# Minibinder variants against a Bacteroidota phosphoribohydrolase

The target is cytokinin riboside 5'-monophosphate phosphoribohydrolase from Bacteroidota.

Target sequence: MSKKILIYCGSSKGNNPVYEEEVKRLAQELKKHDCSIIFGAGSVGLMGVMADEYLRLGGEVIGVIPSFMEPWEVKHLGIQTCHVTESMHERKQLMAEMADGVIAMPGGFGTFDELFEMLTWKQLDLHQMPIAIFNTAGYYDLLLQQLQHMIQEGFLKERNLTALHVESDAAKLADWMMDYVPEKMEKKWIYRA

Starting binder sequence: MSAEEERLAMKRRFNNRMRAGTIEQIELFRRGEDYDQSQEDYEMLLSLLRFLNRDIASVARQM

In silico complex, binder last:
Amino acid sequence: MSKKILIYCGSSKGNNPVYEEEVKRLAQELKKHDCSIIFGAGSVGLMGVMADEYLRLGGEVIGVIPSFMEPWEVKHLGIQTCHVTESMHERKQLMAEMADGVIAMPGGFGTFDELFEMLTWKQLDLHQMPIAIFNTAGYYDLLLQQLQHMIQEGFLKERNLTALHVESDAAKLADWMMDYVPEKMEKKWIYRA
Amino acid sequence: MSAEEERLAMKRRFNNRMRAGTIEQIELFRRGEDYDQSQEDYEMLLSLLRFLNRDIASVARQM
């Protein structure tokens, strides 16, 4: 089975064309591995850019959207699979259940919310999935400084930060994601249902 | 199976996996076998277990 990569990213394109350009490059590199992409089913911003490019390349794109947003977001007609949920929390649950790995691209509060939930679950040893940020143009540099500050102030351990891979090169990120082997060598979710 | 039934089944699978993992991490902490987790992590696991037990019951009622 091909891997499913969960993509978190912004509903805006940002104020620099490099964000859109690098999202397309990441899509191209991921397509070389024939993985599927899971995302929030939004049609605007970097979300739309990623979905459009992956579909253009003949890739599989899986959307997950809460029912209250469906009239606005389901218009992305190229998506073959779209799961409708009852809440934002259920959306995050389904995304995590389907995913084999996580990439956060530049984004705002929603992207950070989703990224940190997965980091927290990994800190608790509840999954062993690869988690990476695509640090286009240094977008995440200030976040990384904040994380180091949390370690300095005793609110985060250095080992917890090893759960997060930082990469600015699309090809290296895609290769790292596909080559990732969990230290425990166990399934993504090692606990039975 | 309807799309609604499939979605609920996936939610049930997620919740059951999370519950099992949460219980195992709690037990490892209590036995002193996981030195990487803090007391704060342990309290978070206890809270998560309570939420998962409630959500599992809620999903079962919907199915």

Every structure here, and every gain, loss or tie, is computed rather than measured.

## The binder's first helix and loop

Problem: What does S38D do in the binder's loop?

Solution: The variant scores level with the starting design, which remains the parent sequence, the best so far. Neither is placed reliably on the target, so contacts cannot explain the tie.

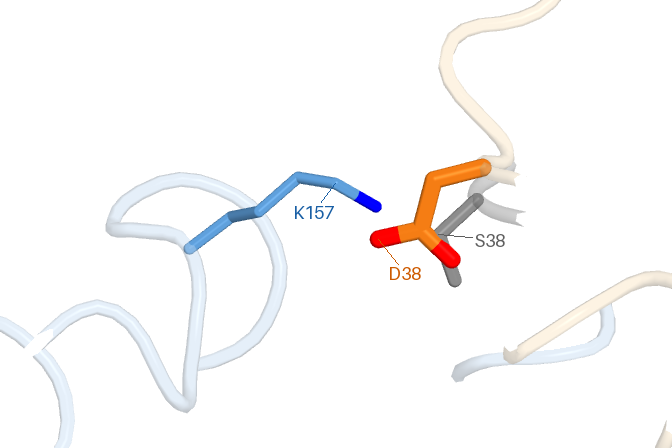
S38D with target Lys157, with the old side chain in gray, the new one in orange and the target in blue. Each close-up shows one of several predicted models, with close polar atoms joined by dashes; some don't hold up in repeat predictions, and the text doesn't count them.

Problem: How do R7S and E24W fare together in helix 1?

Solution: They come out behind in the prediction and are dropped. Two charged side chains give way to a small serine and a bulky tryptophan, but without a dependable pose the cause is unclear.

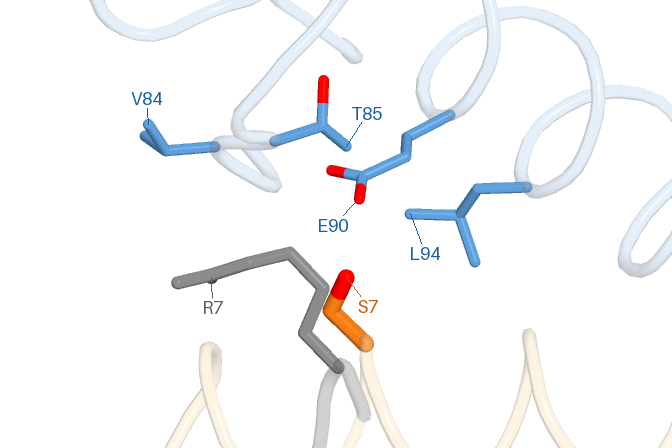
R7S with target Val84, Thr85, Glu90 and Leu94.

Problem: What if helix 1 carries R13I and E24Y?

Solution: This variant scores below the parent sequence and is set aside. Its placement is also uncertain, so no particular contact accounts for the decline.

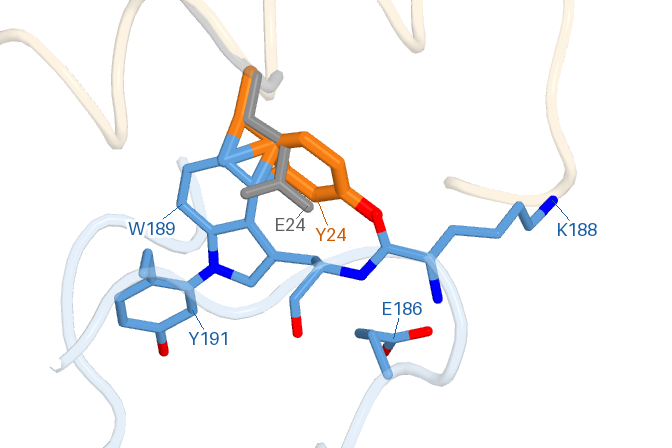
E24Y with target Glu186, Lys188, Trp189 and Tyr191.

Problem: What happens when the loop takes both D34R and S38D?

Solution: The modelled interaction gets stronger, and this becomes the parent sequence. The binder now adopts a defined pose. Its Arg34 forms a salt bridge with target Asp125 and a hydrogen bond to the backbone of target Leu124, while its Asp38 pairs with target Lys157. Since S38D alone is neutral, the charge reversal at position 34 appears to matter, alone or together with Asp38.

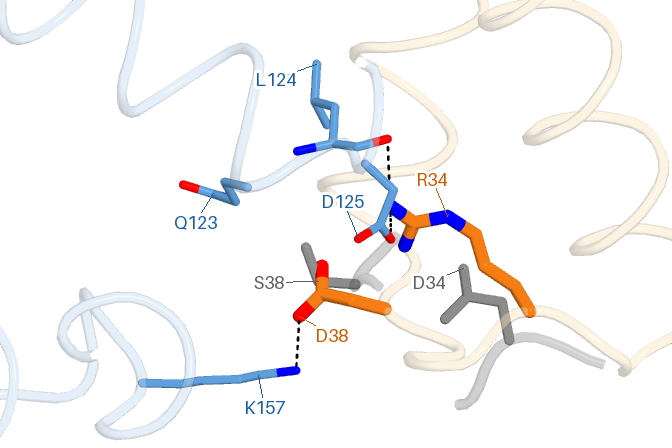
D34R and S38D with target Gln123, Leu124, Asp125 and Lys157.

## The binder's helical face and nearby loop positions

Problem: How does E6F affect helix 1?

Solution: The predicted effect is neutral, and Glu6 stays. The glutamate only grazes target His83, whereas phenylalanine rests against it, and binder Met10 and Arg13 gain packing with target Glu97. The added contacts bring no evident benefit.

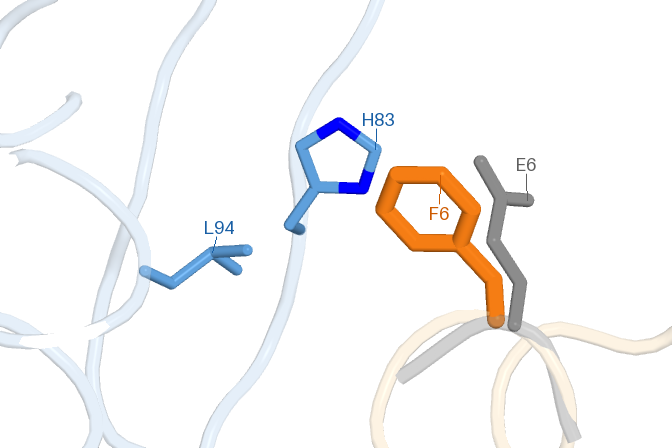
E6F with target His83 and Leu94.

Problem: What comes of placing two valines in helix 1, M18V and T22V?

Solution: The variant is expected to be a weaker binder and is not kept. In the parent sequence, Met18 lies against target Trp121 and Leu126, and Thr22 brushes that same leucine. With the valines, the pose becomes uncertain. Valine is shorter than methionine and poorly suited to helices, so lost reach or a less stable helix could be responsible.

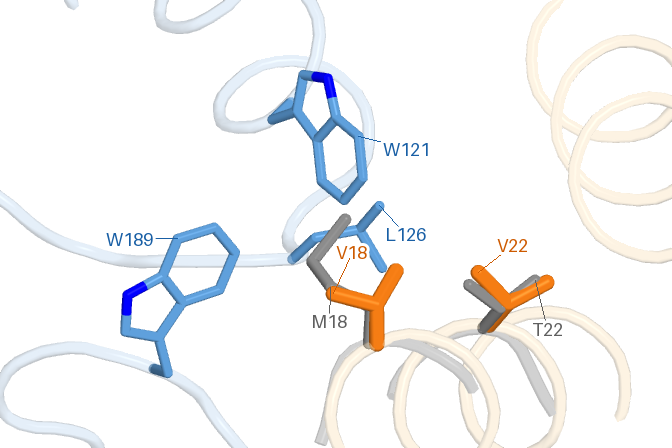
M18V and T22V with target Trp121, Leu126 and Trp189.

Problem: Where does the combination of F14N and D38Y rank?

Solution: It scores below the parent sequence, which is retained. Binder Phe14 had packed against target Gln93, Glu97 and Trp121, and binder Asp38 had paired with target Lys157. The variant has no reliable placement, plausibly because it gives up both a broad nonpolar surface and a complementary charge.

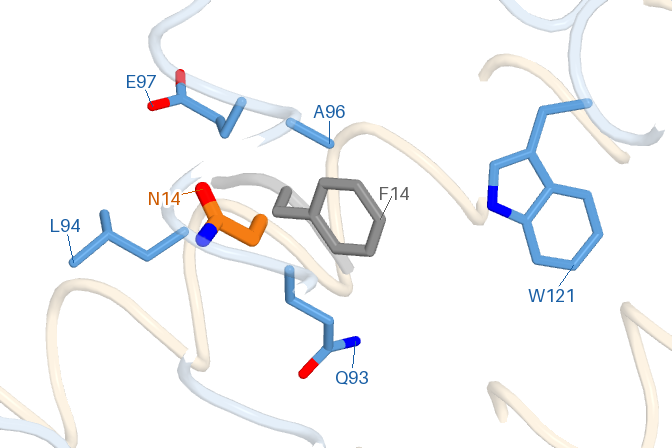
F14N with target Gln93, Leu94, Ala96, Glu97 and Trp121.

Problem: What follows from R34D in the loop with F51Y in helix 2?

Solution: The modelled interaction gets weaker, and both mutations are discarded. The defined pose disappears, including binder Arg34's bonds to target Leu124 and Asp125 and binder Phe51's packing against target His89. An aspartate probably repels target Asp125, though the tyrosine may also contribute.

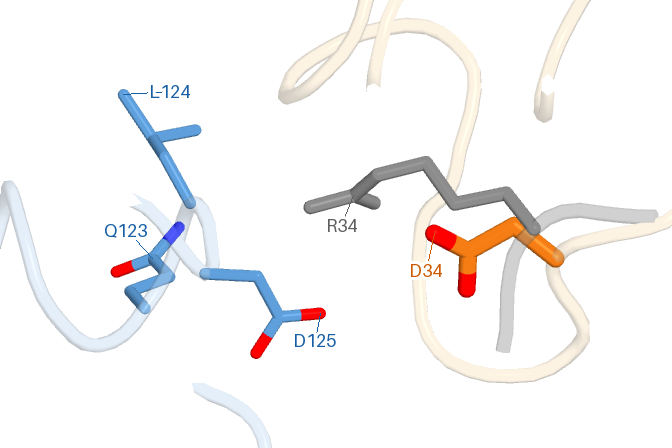
R34D with target Gln123, Leu124 and Asp125.

Problem: What is the effect of K11L in helix 1?

Solution: The variant comes out far ahead in the prediction and becomes the parent sequence. Binder Lys11 packed only against target Glu90, while leucine also reaches target Gln93 and Leu94. Elsewhere, binder Asp55 gains a hydrogen bond to target His89, binder Glu4 no longer sits near the like-charged target Glu86, and binder Arg7 loses its packing against target Glu90. Despite the neighboring acid, position 11 seems to suit a nonpolar side chain that covers the carbon-rich parts of the target helix.

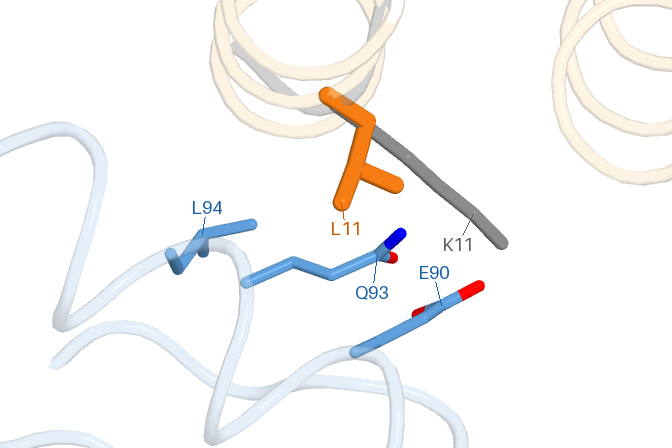
K11L with target Glu90, Gln93 and Leu94.

## Around the target's Asp125 loop

Problem: How does the binder's loop respond to Y35H?

Solution: The modelled interaction is essentially unchanged, so Tyr35 remains. Both rings lie against target Arg159. Histidine adds hydrogen bonds to target Asp125 and Arg159, and binder Arg34 gains one to the backbone of target Gln123. These may do little more than replace bonds to water.

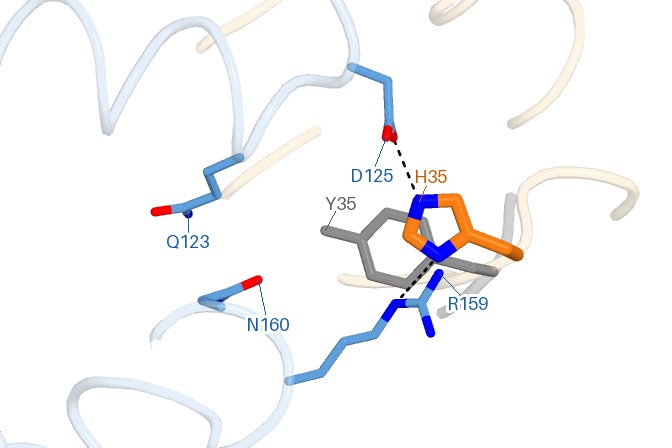
Y35H with target Gln123, Asp125, Arg159 and Asn160.

Problem: What do L48Y and F51Q do in helix 2?

Solution: Their predicted effect is positive, and both enter the parent sequence. Binder Leu48 scarcely reached target Leu126, but tyrosine settles against target Trp121 and Leu126. At position 51, glutamine keeps only a glancing contact with target His89, where phenylalanine had packed. Fuller coverage of the nonpolar patch is a plausible reason, although neither mutation is tested alone.

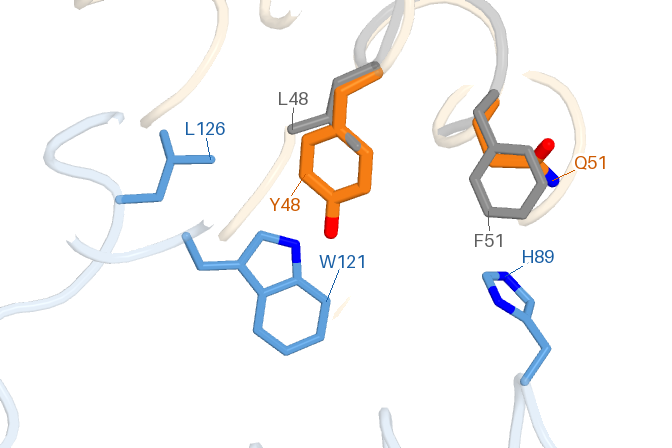
L48Y and F51Q with target His89, Trp121 and Leu126.

Problem: How does the loop mutation R34G fare?

Solution: It comes out behind in the prediction, and Arg34 is kept. In this parent sequence, the arginine bonds to the backbone of target Gln123 and pairs with target Asp125, while lying near the positive target Arg159. Glycine makes no lasting contact, though binder Arg17 picks up packing with target Tyr191. The bonds made by Arg34 apparently outweigh the nearby repulsion.

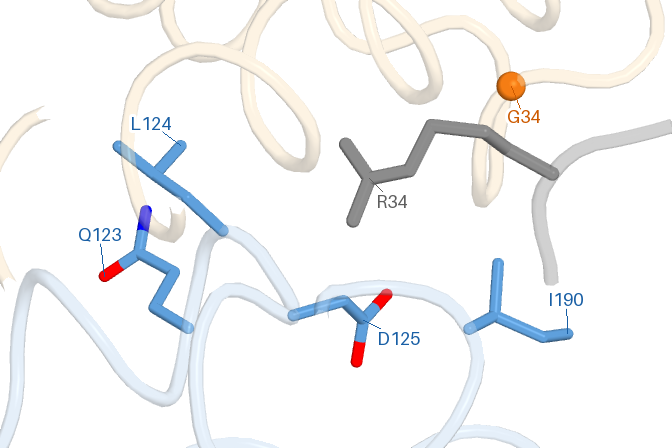
R34G with target Gln123, Leu124, Asp125 and Ile190.

## The target's Glu90 helix and its surroundings

Problem: What results from combining R7S with R34N?

Solution: The predicted effect is negative, and neither is carried forward. Binder Arg7 had salt bridges to target Glu86 and Glu90 and packed against target Glu86 and Leu94; serine offers just a hydrogen bond to target His83. Binder Asn34 hardly meets target Asp125. Other contacts shift, with binder Gln37 engaging target Leu124 and binder Tyr35 leaving target Arg159. Lost charge pairing at either mutated site could explain the result.

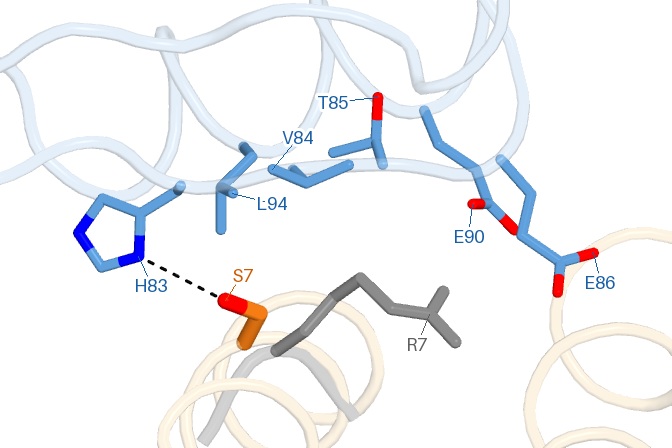
R7S with target His83, Glu86, Glu90 and Leu94.

Problem: What if helix 1 takes R13H and L28F?

Solution: The variant scores about the same as the parent sequence, which stands. Binder His13 replaces arginine's salt bridge to target Glu97 with a hydrogen bond and packing. Binder Phe28 reaches target Lys188, where leucine had no persistent partner, while binder Leu11 loses its packing with target Gln93. The gains and losses may cancel.

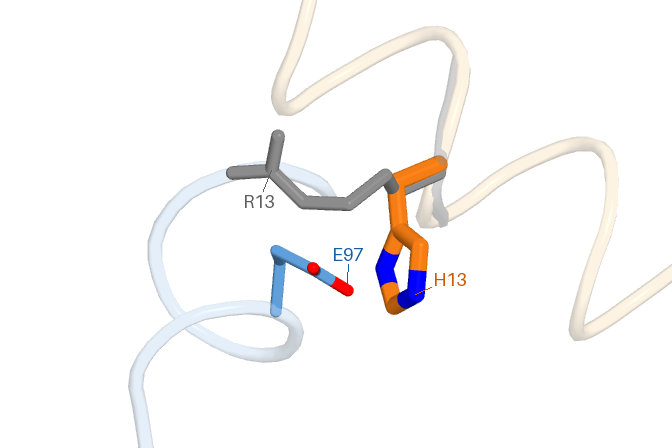
R13H with target Glu97.

Problem: How do Y48L and Q62R in helix 2 compare with the parent sequence?

Solution: They tie with it in the prediction and are not adopted. Binder Leu48 only skims target Trp121 and Leu126. Binder Arg62 forms salt bridges with target Glu86 and Glu90, which glutamine had scarcely reached. Binder Arg7 loses its bridge to target Glu90 but bonds to the backbone of target Val84, and binder Met10 leaves target His83. The new charge pairs may offset the lost packing, or both mutations may matter little.

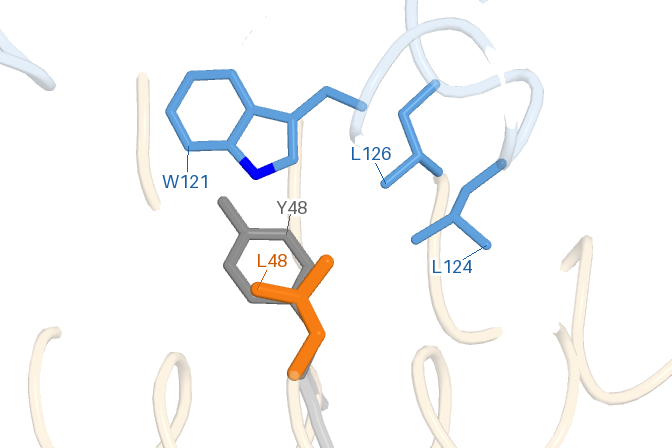
Y48L with target Trp121, Leu124 and Leu126.

Problem: What does F14L do in helix 1?

Solution: The variant is expected to be a much weaker binder, so Phe14 stays. Leucine still meets target Gln93 and Glu97 but loses target Ala96 and Trp121, and new packing between binder Tyr48 and target Leu124 does not compensate. Being nonpolar seems insufficient here: the site probably needs the ring's reach and flat face.

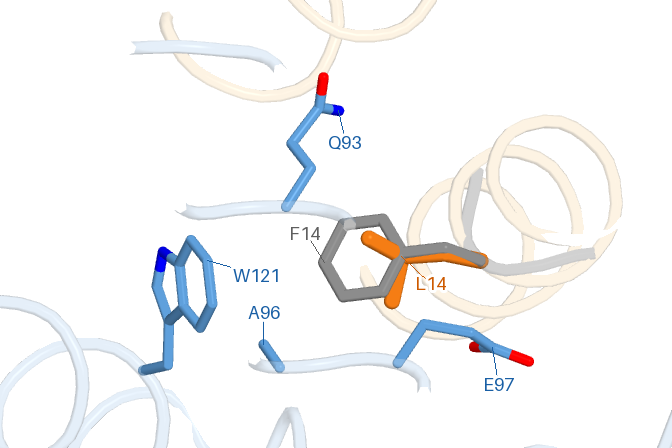
F14L with target Gln93, Ala96, Glu97 and Trp121.

## The whole interface

The best design carries K11L, D34R, S38D, L48Y and F51Q. It scores far above the start and has a confidently predicted interface.

Final binder sequence: MSAEEERLAMLRRFNNRMRAGTIEQIELFRRGERYDQDQEDYEMLLSYLRQLNRDIASVARQM

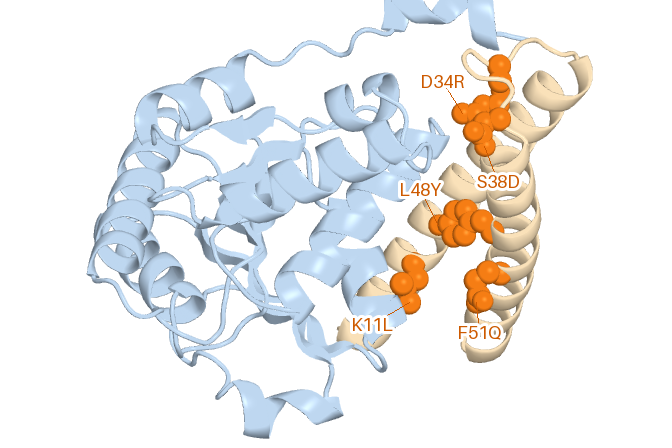
The final complex, with the target pale blue, the binder pale orange and side chains that differ from the start as orange spheres.

The predictions favor a nonpolar center, most clearly a leucine at binder position 11 against target Glu90, Gln93 and Leu94, and a phenylalanine at 14 reaching target Ala96 and Trp121. Binder Met18 and Tyr48 cover target Trp121 and Leu126, though the evidence for them comes only from paired mutations.

Around this center, the predictions favor complementary charges, above all binder Arg34 facing target Asp125. The model also pairs binder Arg7 with target Glu86 and Glu90, binder Arg13 and Arg17 with target Glu97, and binder Asp36 and Asp38 with target Lys157, although their individual worth is less certain.

The changes to avoid, on these predictions, are shrinking the ring at position 14, removing the arginine at 34 and returning to lysine at 11. Extra peripheral contacts, such as those from E6F or Y35H, need not bring any computed advantage.